Target, a TetR/AcrR family transcriptional regulator from Burkholderia gladioli: MRYRVGNAGLPASKDLKEELIEAVLQLYSNGVVHALFDPVAHISDPREQIVEFFDVRKITGRMLTRGCLGTKAAQEYAGKHDGIVELGIAAGARGEVKFLELCKRAGFARPQRLAKQLNLLLQGALALSHASGETSAFLLAKDAASAILEQAPLLQSARE
Starting binder, a minibinder of 91 residues: MDIIEELEKEKKKREKKTEKEIAKVEKEVTDLIKDFYNNNFLPYVTKIKEIEKNSDGNSEESKKEKKKIKKKAKKESDELYDAVMEIIKRY

A model of the two together, with the target as the first chain:
């Protein structure tokens, strides 16, 4: 049997419990990311898709923010099963992975750094919207994301 | 049949059972997500966009309606989260 999608680097000897939990975490996390990006999936320009995603997050607000099922699984198994804790942490990064995918398609020179910056903006807007009960923080995050993407250097080869 | 042949046979039987159990859990989770997406998430996004497109989208009545819909949507997304966590706890 091959390891499941996600390729977390787990050893071939992981038990049935780990395989089942990994499958559940990956399916849930990928499904949540897919749902959240679906309203902007028609946008062909990956830069525009990222910027418009923050408008979608303003609409969705706190919905699916518990998409950190991996964090809950890590808490449940803390001190009991280190392999499941690592799976939980990896699953919690799925939104950043989607930003990374889009940044790579856009041809940015440092897509990993940019994806982390975009995720910081997203997490900050989520935190501020939770504290205030308002979603205007997503409009500020959208403006910041747009500015970061305009200034980010492109790979020279991406123009060919 | 020698002992090595018997051990290999038992190993293959366990691997097939494991694959079947994983497929069952994958279907369970997929069905929960699809149901949530089609019956809760898409209707919510559509309704909020409809309210905000309306010229009175910033009225007190519109704000109250959006808040009620957002509260229900969060509850339903938390229920999906809880249902999937219960599947995880099964193991």
């Amino acid at each position: 049997m091959r390891y499941r999608v996600g390729n977390a680097g787990l050893p071939a000897s992981k038990d049935l419990k780990e395989e089942l939990i990994e499958a559940v975490l990956q399916l849930y996390s990928n499904g949540v990311v897919h749902a959240l990006f679906d309203p902007v999936a028609h946008i062909s320009d990956p830069r525009e898709q990222i910027v418009e995603f923050f408008d979608v997050r303003k609409i969705t607000g706190r919905m699916l923010t518990r998409g950190c099922l991996g964090t809950k699984a890590a808490q449940e198994y803390a001190g009991k099963h280190d392999g499941i804790v690592e799976l939980g942490i990896a699953a919690g990064a799925r939104g950043e992975v989607k930003f990374l995918e889009l940044c790579k398609r856009a041809g940015f020179a440092r897509p990993q750094r940019l994806a982390k910056q975009l995720n910081l903006l997203l997490q900050g807007a989520l935190a501020l919207s939770h504290a205030s009960g308002e979603t205007s923080a997503f409009l500020l995050a959208k403006d910041a994301a747009s500015a970061i993407l305009e200034q980010a250097p492109l790979l020279q080869s991406a123009r060919e | 049949m020698d002992i090595i042949e018997e051990l290999e046979k038992e190993k293959k039987k366990r691997e097939k059972k494991t694959e079947k159990e994983i497929a069952k859990v994958e279907k369970e989770v997929t069905d929960l997500i699809k149901d949530f997406y089609n019956n809760n998430f898409l209707p919510y996004v559509t309704k909020i966009k409809e309210i905000e497109k309306n010229s009175d989208g910033n009225s007190e009545e519109s704000k109250k309606e959006k808040k009620k819909i957002k509260k229900k949507a969060k509850k339903e997304s938390d229920e999906l989260y809880d249902a999937v966590m219960e599947i995880i706890k099964r193991y």

The site on the target was mostly helical. One face ran from Leu16 to Asp38 and a second from Ile59 to Tyr77, with a short loop around Arg66 and Arg94 close by. It combined a greasy surface (Leu20, Val24, Leu27, Met63, Leu69) with basic side chains (Arg62, Arg66, Lys72, Arg94). In the starting design, binder helices 2 and 3 supplied most of the contacts. Every structure and every outcome described here was computed; no binding was measured. Each mutant was built on, and compared with, the best design so far, called the reference.

The first mutant carried a single mutation in binder helix 3, Lys70 to Asp. It was superior to the starting design by the score and became the reference. Lys70 had only brushed target Lys58 and Ile59, whereas Asp70 packed against target Arg62 and formed a salt bridge with it. Binder Lys74 gave up its own packing on Arg62. The likely reason is charge: an acid suits this basic patch better than a lysine does.

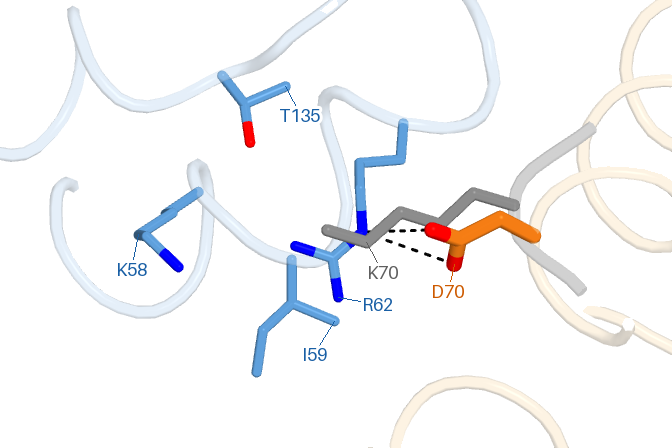
Lys70 to Asp, with the old side chain in gray, the new one in orange and target residues including Ile59 and Arg62 in blue. Here and below, any dashes link polar atoms that lie close in one sampled model; a bond that most other predictions lack is treated as absent in the text.

The next mutant combined Glu6 to Asp in helix 1 with Lys66 to Leu and Asp82 to Asn in helix 3. Its predicted affinity was far lower, and the reference was kept. Residue 6 had no steady contact before or after, and Lys66 had only grazed target Arg62. Asp82, however, had held a salt bridge with target Arg66, and Asn82 made no steady contact. Loss of the negative charge probably contributed, though the three mutations were not separated.

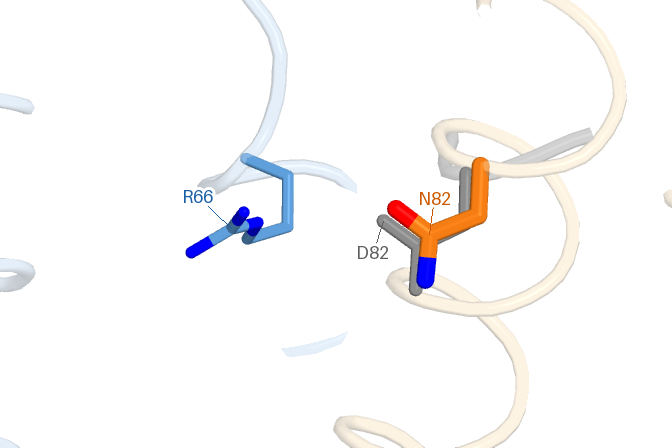
Asp82 to Asn, beside target Arg66.

Glu10 to Ile, in helix 1, was then tried alone. This mutant was a poorer predicted binder than the reference, which stayed in place. Neither side chain touched the target steadily. The recorded losses lay elsewhere: binder Tyr44 no longer packed on target Ile59, and Asp70 lost its salt bridge with Arg62. Those losses fit the result, but the contacts do not show how a change at position 10 caused them.

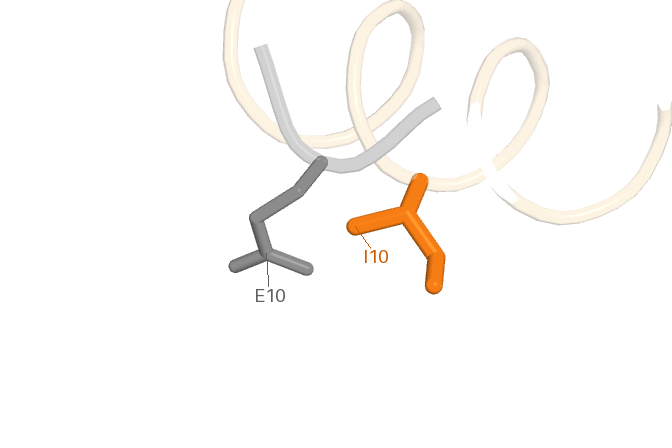
Glu10 to Ile, with no target residue close enough to be drawn.

Two mutations followed together, Leu42 to Ala in helix 2 and Asp78 to Asn in helix 3. By the score this mutant was about equal to the reference, which was retained. Residue 42 did not contact the target in either form. Asp78 had both packed on target Arg66 and paired with it in a salt bridge; Asn78 kept only the packing, while binder Tyr81 added a contact with target Gly67. Arg66 could still pair with binder Asp82, which may be why the lost charge cost so little.

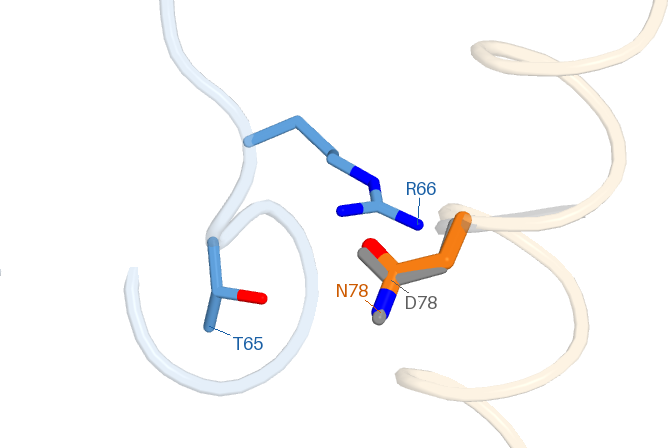
Asp78 to Asn, near target Thr65 and Arg66.

Tyr44 to Phe, in helix 2, was tested by itself. The mutant was expected to be a weaker binder, so the reference did not change. The Tyr44 side chain had hydrogen-bonded to the backbone of target Ile59 and to Arg62, while packing on Ile59 and Met63. Phe44 packed on Thr60 and Met63 but made neither hydrogen bond. New contacts from binder Asp70 and Lys74 to Arg62 did not compensate. Phenylalanine keeps the ring but lacks the hydroxyl, which plausibly explains the drop.

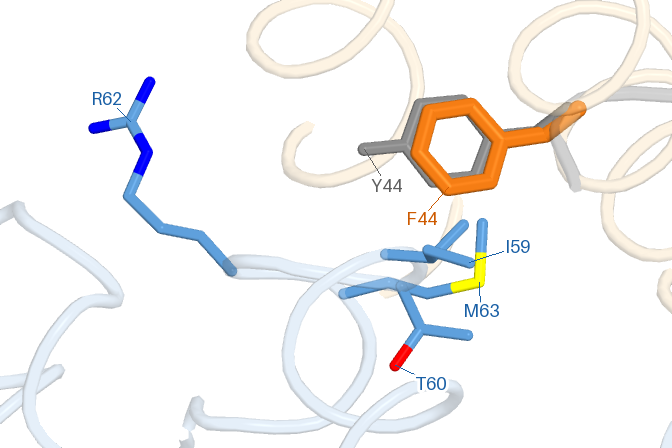
Tyr44 to Phe, facing target Ile59, Thr60, Arg62 and Met63.

The same mutation was then combined with two others: Arg14 to Tyr in helix 1, Thr30 to Trp in helix 2, and Tyr44 to Phe. Again the mutant was inferior to the reference by the score and was not carried forward. Tyr14 only grazed target Leu16, Trp30 packed on Leu27 where Thr30 had merely brushed it, and binder Val25 gained Val24. Against this, the hydrogen bonds of Tyr44 were gone, as was the salt bridge from Asp70 to Arg62, and binder Lys74 now sat near Arg62 with like charge. The added aromatic surface evidently did not make up for the lost polar contacts, although the separate effects of Tyr14 and Trp30 remain unknown.

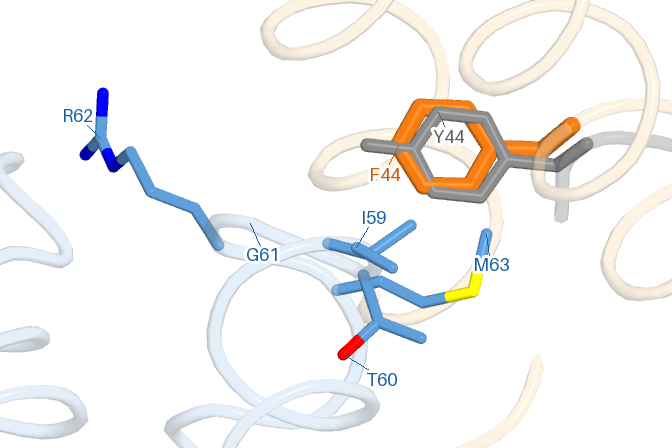
Tyr44 to Phe in the triple mutant, near target Ile59, Arg62 and Met63.

Position 44 was changed once more, this time from Tyr44 to Leu alone. Predicted affinity was lower than that of the reference, which stood. Leu44 retained packing on target Met63 but lost Ile59 and both hydrogen bonds; binder Lys74 picked up packing on Arg62. Leucine is greasy but cannot hydrogen-bond through its side chain, a limitation consistent with the result for phenylalanine.

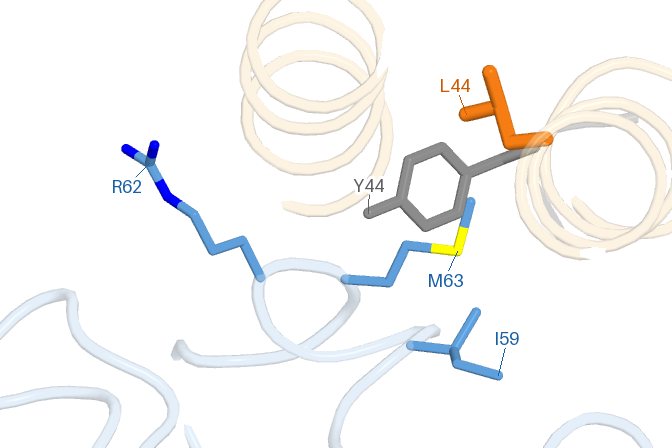
Tyr44 to Leu, near target Ile59, Arg62 and Met63.

Another triple mutant joined Leu7 to Lys in helix 1 with Met85 to Lys and Ile87 to Val in helix 3. It was a poorer predicted binder, and the reference was unchanged. Residue 7 had no steady contact in either form, and residue 87 brushed target Val24 in both. Met85 had packed on target Leu69, Lys72 and Glu76; Lys85 lost all three and lay near Arg66. Asp70 also lost its salt bridge with Arg62. A positive charge close to the target's own basic side chains is a reasonable suspect, but the mutations came as a set.

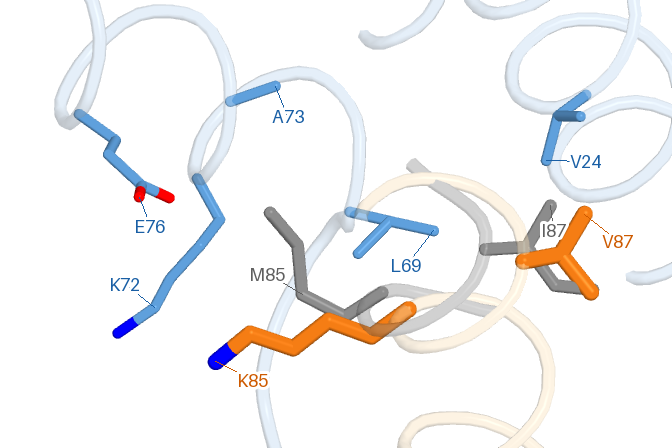
Met85 to Lys and Ile87 to Val, with target Val24, Leu69, Lys72 and Glu76 among the residues drawn.

Lys11 to Leu in helix 1 was next combined with Glu26 to Met and Phe41 to Glu in helix 2. This mutant was expected to be a much weaker binder, and the reference was kept. The whole pose shifted. Phe41 had packed on target Ala35, Leu36, Pro39, Thr60 and Met63; Glu41 instead formed a salt bridge with Arg66. Met26 moved from Leu27 to Ala23, Leu11 only grazed Leu10, and binder Tyr37 lost its hydrogen bond to Asp38. Placing a charge where an aromatic ring had met a mostly greasy pocket may have been costly, but no single mutation can be blamed.

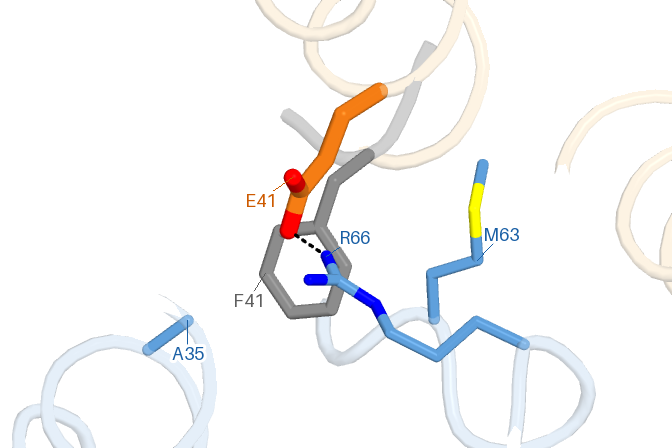
Phe41 to Glu, with the old binder laid onto the new pose, near target Ala35, Met63 and Arg66.

A double mutant paired Lys49 to Asp in helix 2 with Ser77 to Thr in helix 3. It was far inferior to the reference by the score and was set aside. Lys49 had packed on target Ile59, while Ser77 had packed on Met63 and Leu64 and hydrogen-bonded through its side chain to the backbone of Leu64. For the mutant, the predicted placement was too uncertain to read any contacts, so the cause cannot be assigned to either position.

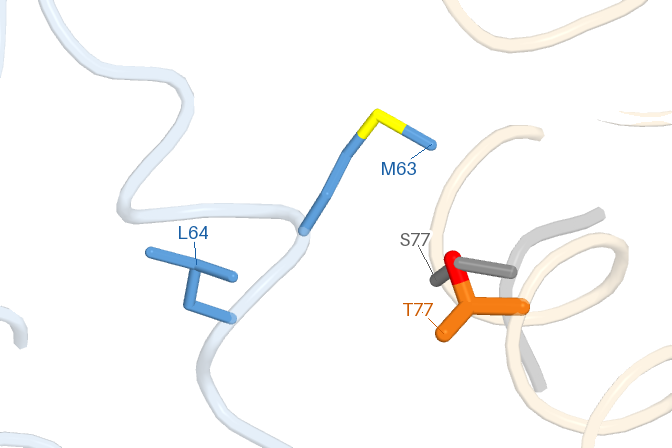
Ser77 to Thr, near target Met63 and Leu64.

Glu26 to Ala and Val45 to Ile in helix 2 were then introduced with Met85 to Trp in helix 3. The mutant was a better predicted binder, and all three mutations passed into the new reference, alongside Asp70. Trp85 kept the contacts of Met85 with target Leu69, Lys72 and Glu76 and added Ala73. Ala26 only brushed Leu27, on which Glu26 had packed, and Ile45 made no more than light contact. Binder Val25 exchanged Leu20 for Val24, and Ile22 lost Glu19. The larger aromatic surface of tryptophan may have helped, though the gain belongs to the set.

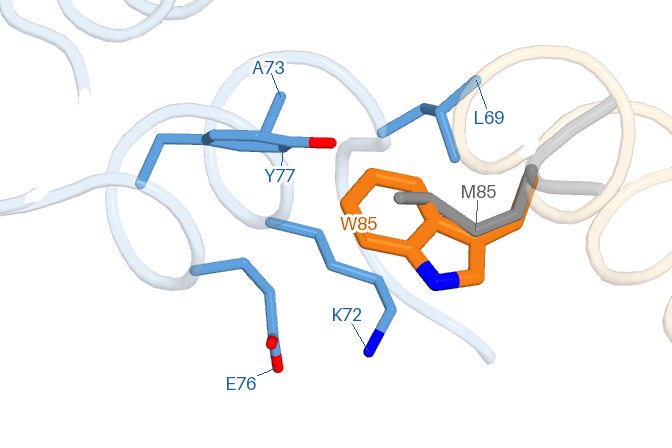
Met85 to Trp, against target Leu69, Lys72, Ala73 and Glu76.

On this new reference, Ile22 to Val was tried alone in helix 2. Predicted affinity was essentially unchanged, and Ile22 was retained. Ile22 had packed on target Leu20; Val22 did so too and also reached Glu19, while binder Val25 regained Leu20. The two side chains are both aliphatic and close in size, which fits the lack of a difference.

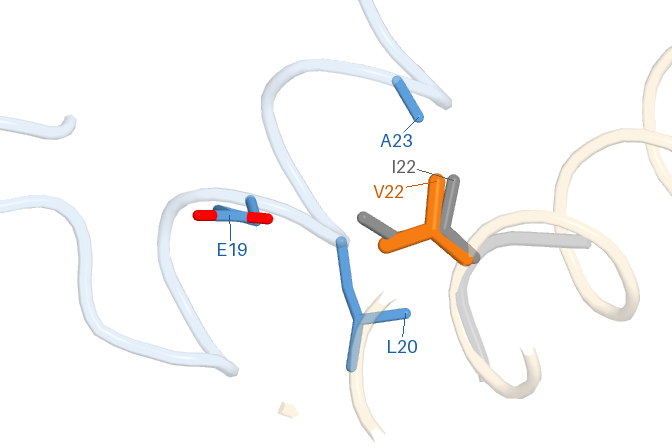
Ile22 to Val, beside target Glu19, Leu20 and Ala23.

Three mutations were then combined: Phe41 to Leu and Ile48 to Trp in helix 2, and Val84 to Trp in helix 3. The mutant was on a par with the reference by the score, and none was carried forward. Leu41 kept target Ala35, Leu36 and Thr60 but lost Met63 and Leu64. Trp48 held Ile59 and added Arg62, and Trp84 packed on Tyr28 and Leu69 just as Val84 had. Elsewhere, binder Phe36 traded Met63 for Ala35, and Leu80 lost Tyr28. All three positions stayed nonpolar, so gains and losses may simply have balanced.

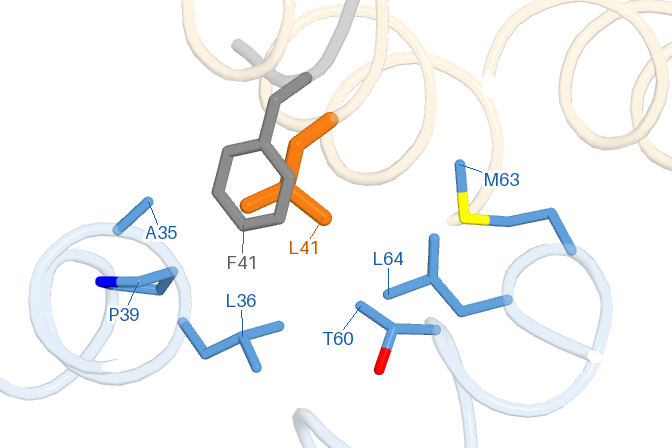
Phe41 to Leu, near target Ala35, Leu36, Thr60, Met63 and Leu64.

Val29 to Ala, in helix 2, was a single mutation. The mutant was expected to bind more weakly than the reference, which was left as it was. Val29 had packed on target Val24 and Leu27, and Ala29 barely reached either. Binder Ile22, Val25 and Ile33 gained contacts with Glu19, Leu20 and Leu27 respectively, while Val25 lost Val24 and Tyr91 lost Ile21. Alanine is probably too small to fill this greasy spot.

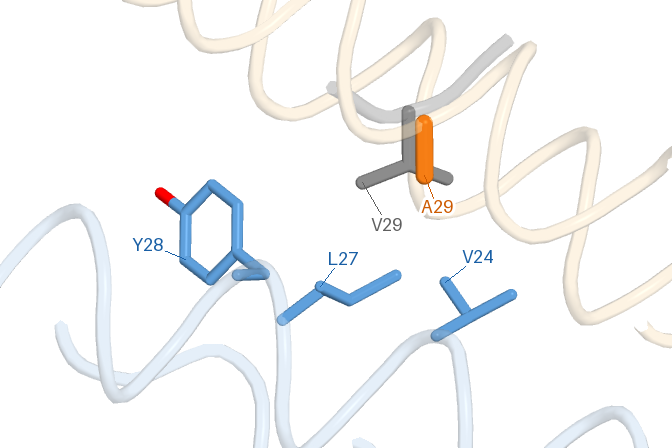
Val29 to Ala, near target Val24, Leu27 and Tyr28.

Arg14 to Phe in helix 1 was paired with Tyr91 to Met at the binder's last residue. This mutant was superior by the score, and both mutations were adopted. Arg14 had made no steady contact, whereas Phe14 packed on target Glu22, Ala23, Gln26 and Leu27. Met91 kept Leu20 and Ile21 but gave up Lys17. Binder Glu10 gained a salt bridge with Arg94, while Tyr37 lost Ala35 and Ile88 lost Leu69. New nonpolar contact from Phe14 is a plausible source of the gain, but the pair was not tested apart.

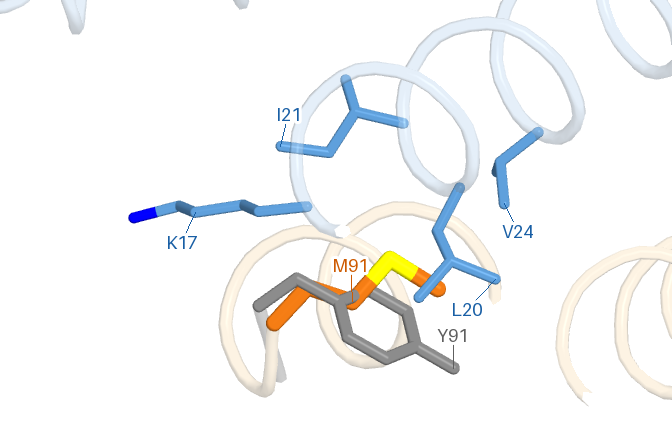
Tyr91 to Met, near target Lys17, Leu20 and Ile21.

This last mutant was the best design overall, and its predicted affinity was far higher than that of the starting design. It carried Arg14 to Phe, Glu26 to Ala, Val45 to Ile, Lys70 to Asp, Met85 to Trp and Tyr91 to Met.
Best design: MDIIEELEKEKKKFEKKTEKEIAKVAKEVTDLIKDFYNNNFLPYITKIKEIEKNSDGNSEESKKEKKKIDKKAKKESDELYDAVWEIIKRM

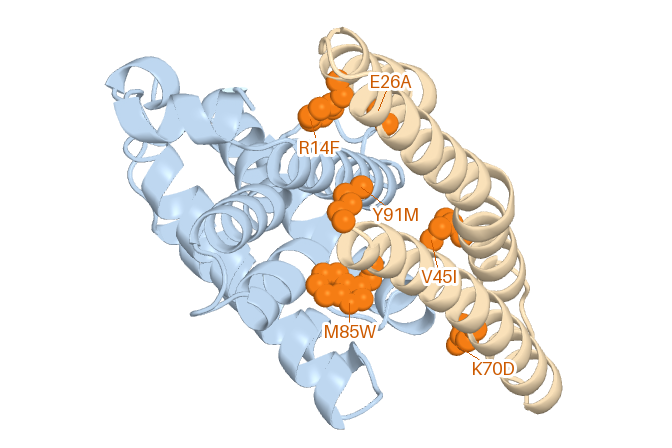
The whole final complex, with the target in pale blue, the binder in pale orange and the side chains that differ from the start as orange spheres.

Taken together, the predictions favor a binder that lays nonpolar side chains along the target's greasy helices and places acids beside its arginines. Position 29 needs at least the bulk of valine against target Val24 and Leu27, while position 22 accepts isoleucine or valine. Position 41 favors a nonpolar side chain: leucine was tolerated within a set, and glutamate appeared in a much poorer one. Position 44 calls for tyrosine, since neither phenylalanine nor leucine replaced it. Aspartate at 70 is favored opposite Arg62. Near Arg66, Asp82 appears worth keeping, whereas Asp78 seems less critical. Tryptophan at 85 and phenylalanine at 14 look favorable, but each arrived with other mutations. Glu10 is best left alone: isoleucine there scored worse, and in the final model the glutamate pairs with Arg94. What to avoid is added positive charge near Arg62 and Arg66, loss of the Tyr44 hydrogen bonds, and shrinkage of the nonpolar contacts. Changes at Lys49 and Ser77 also call for caution, although which of the two did the harm is unresolved.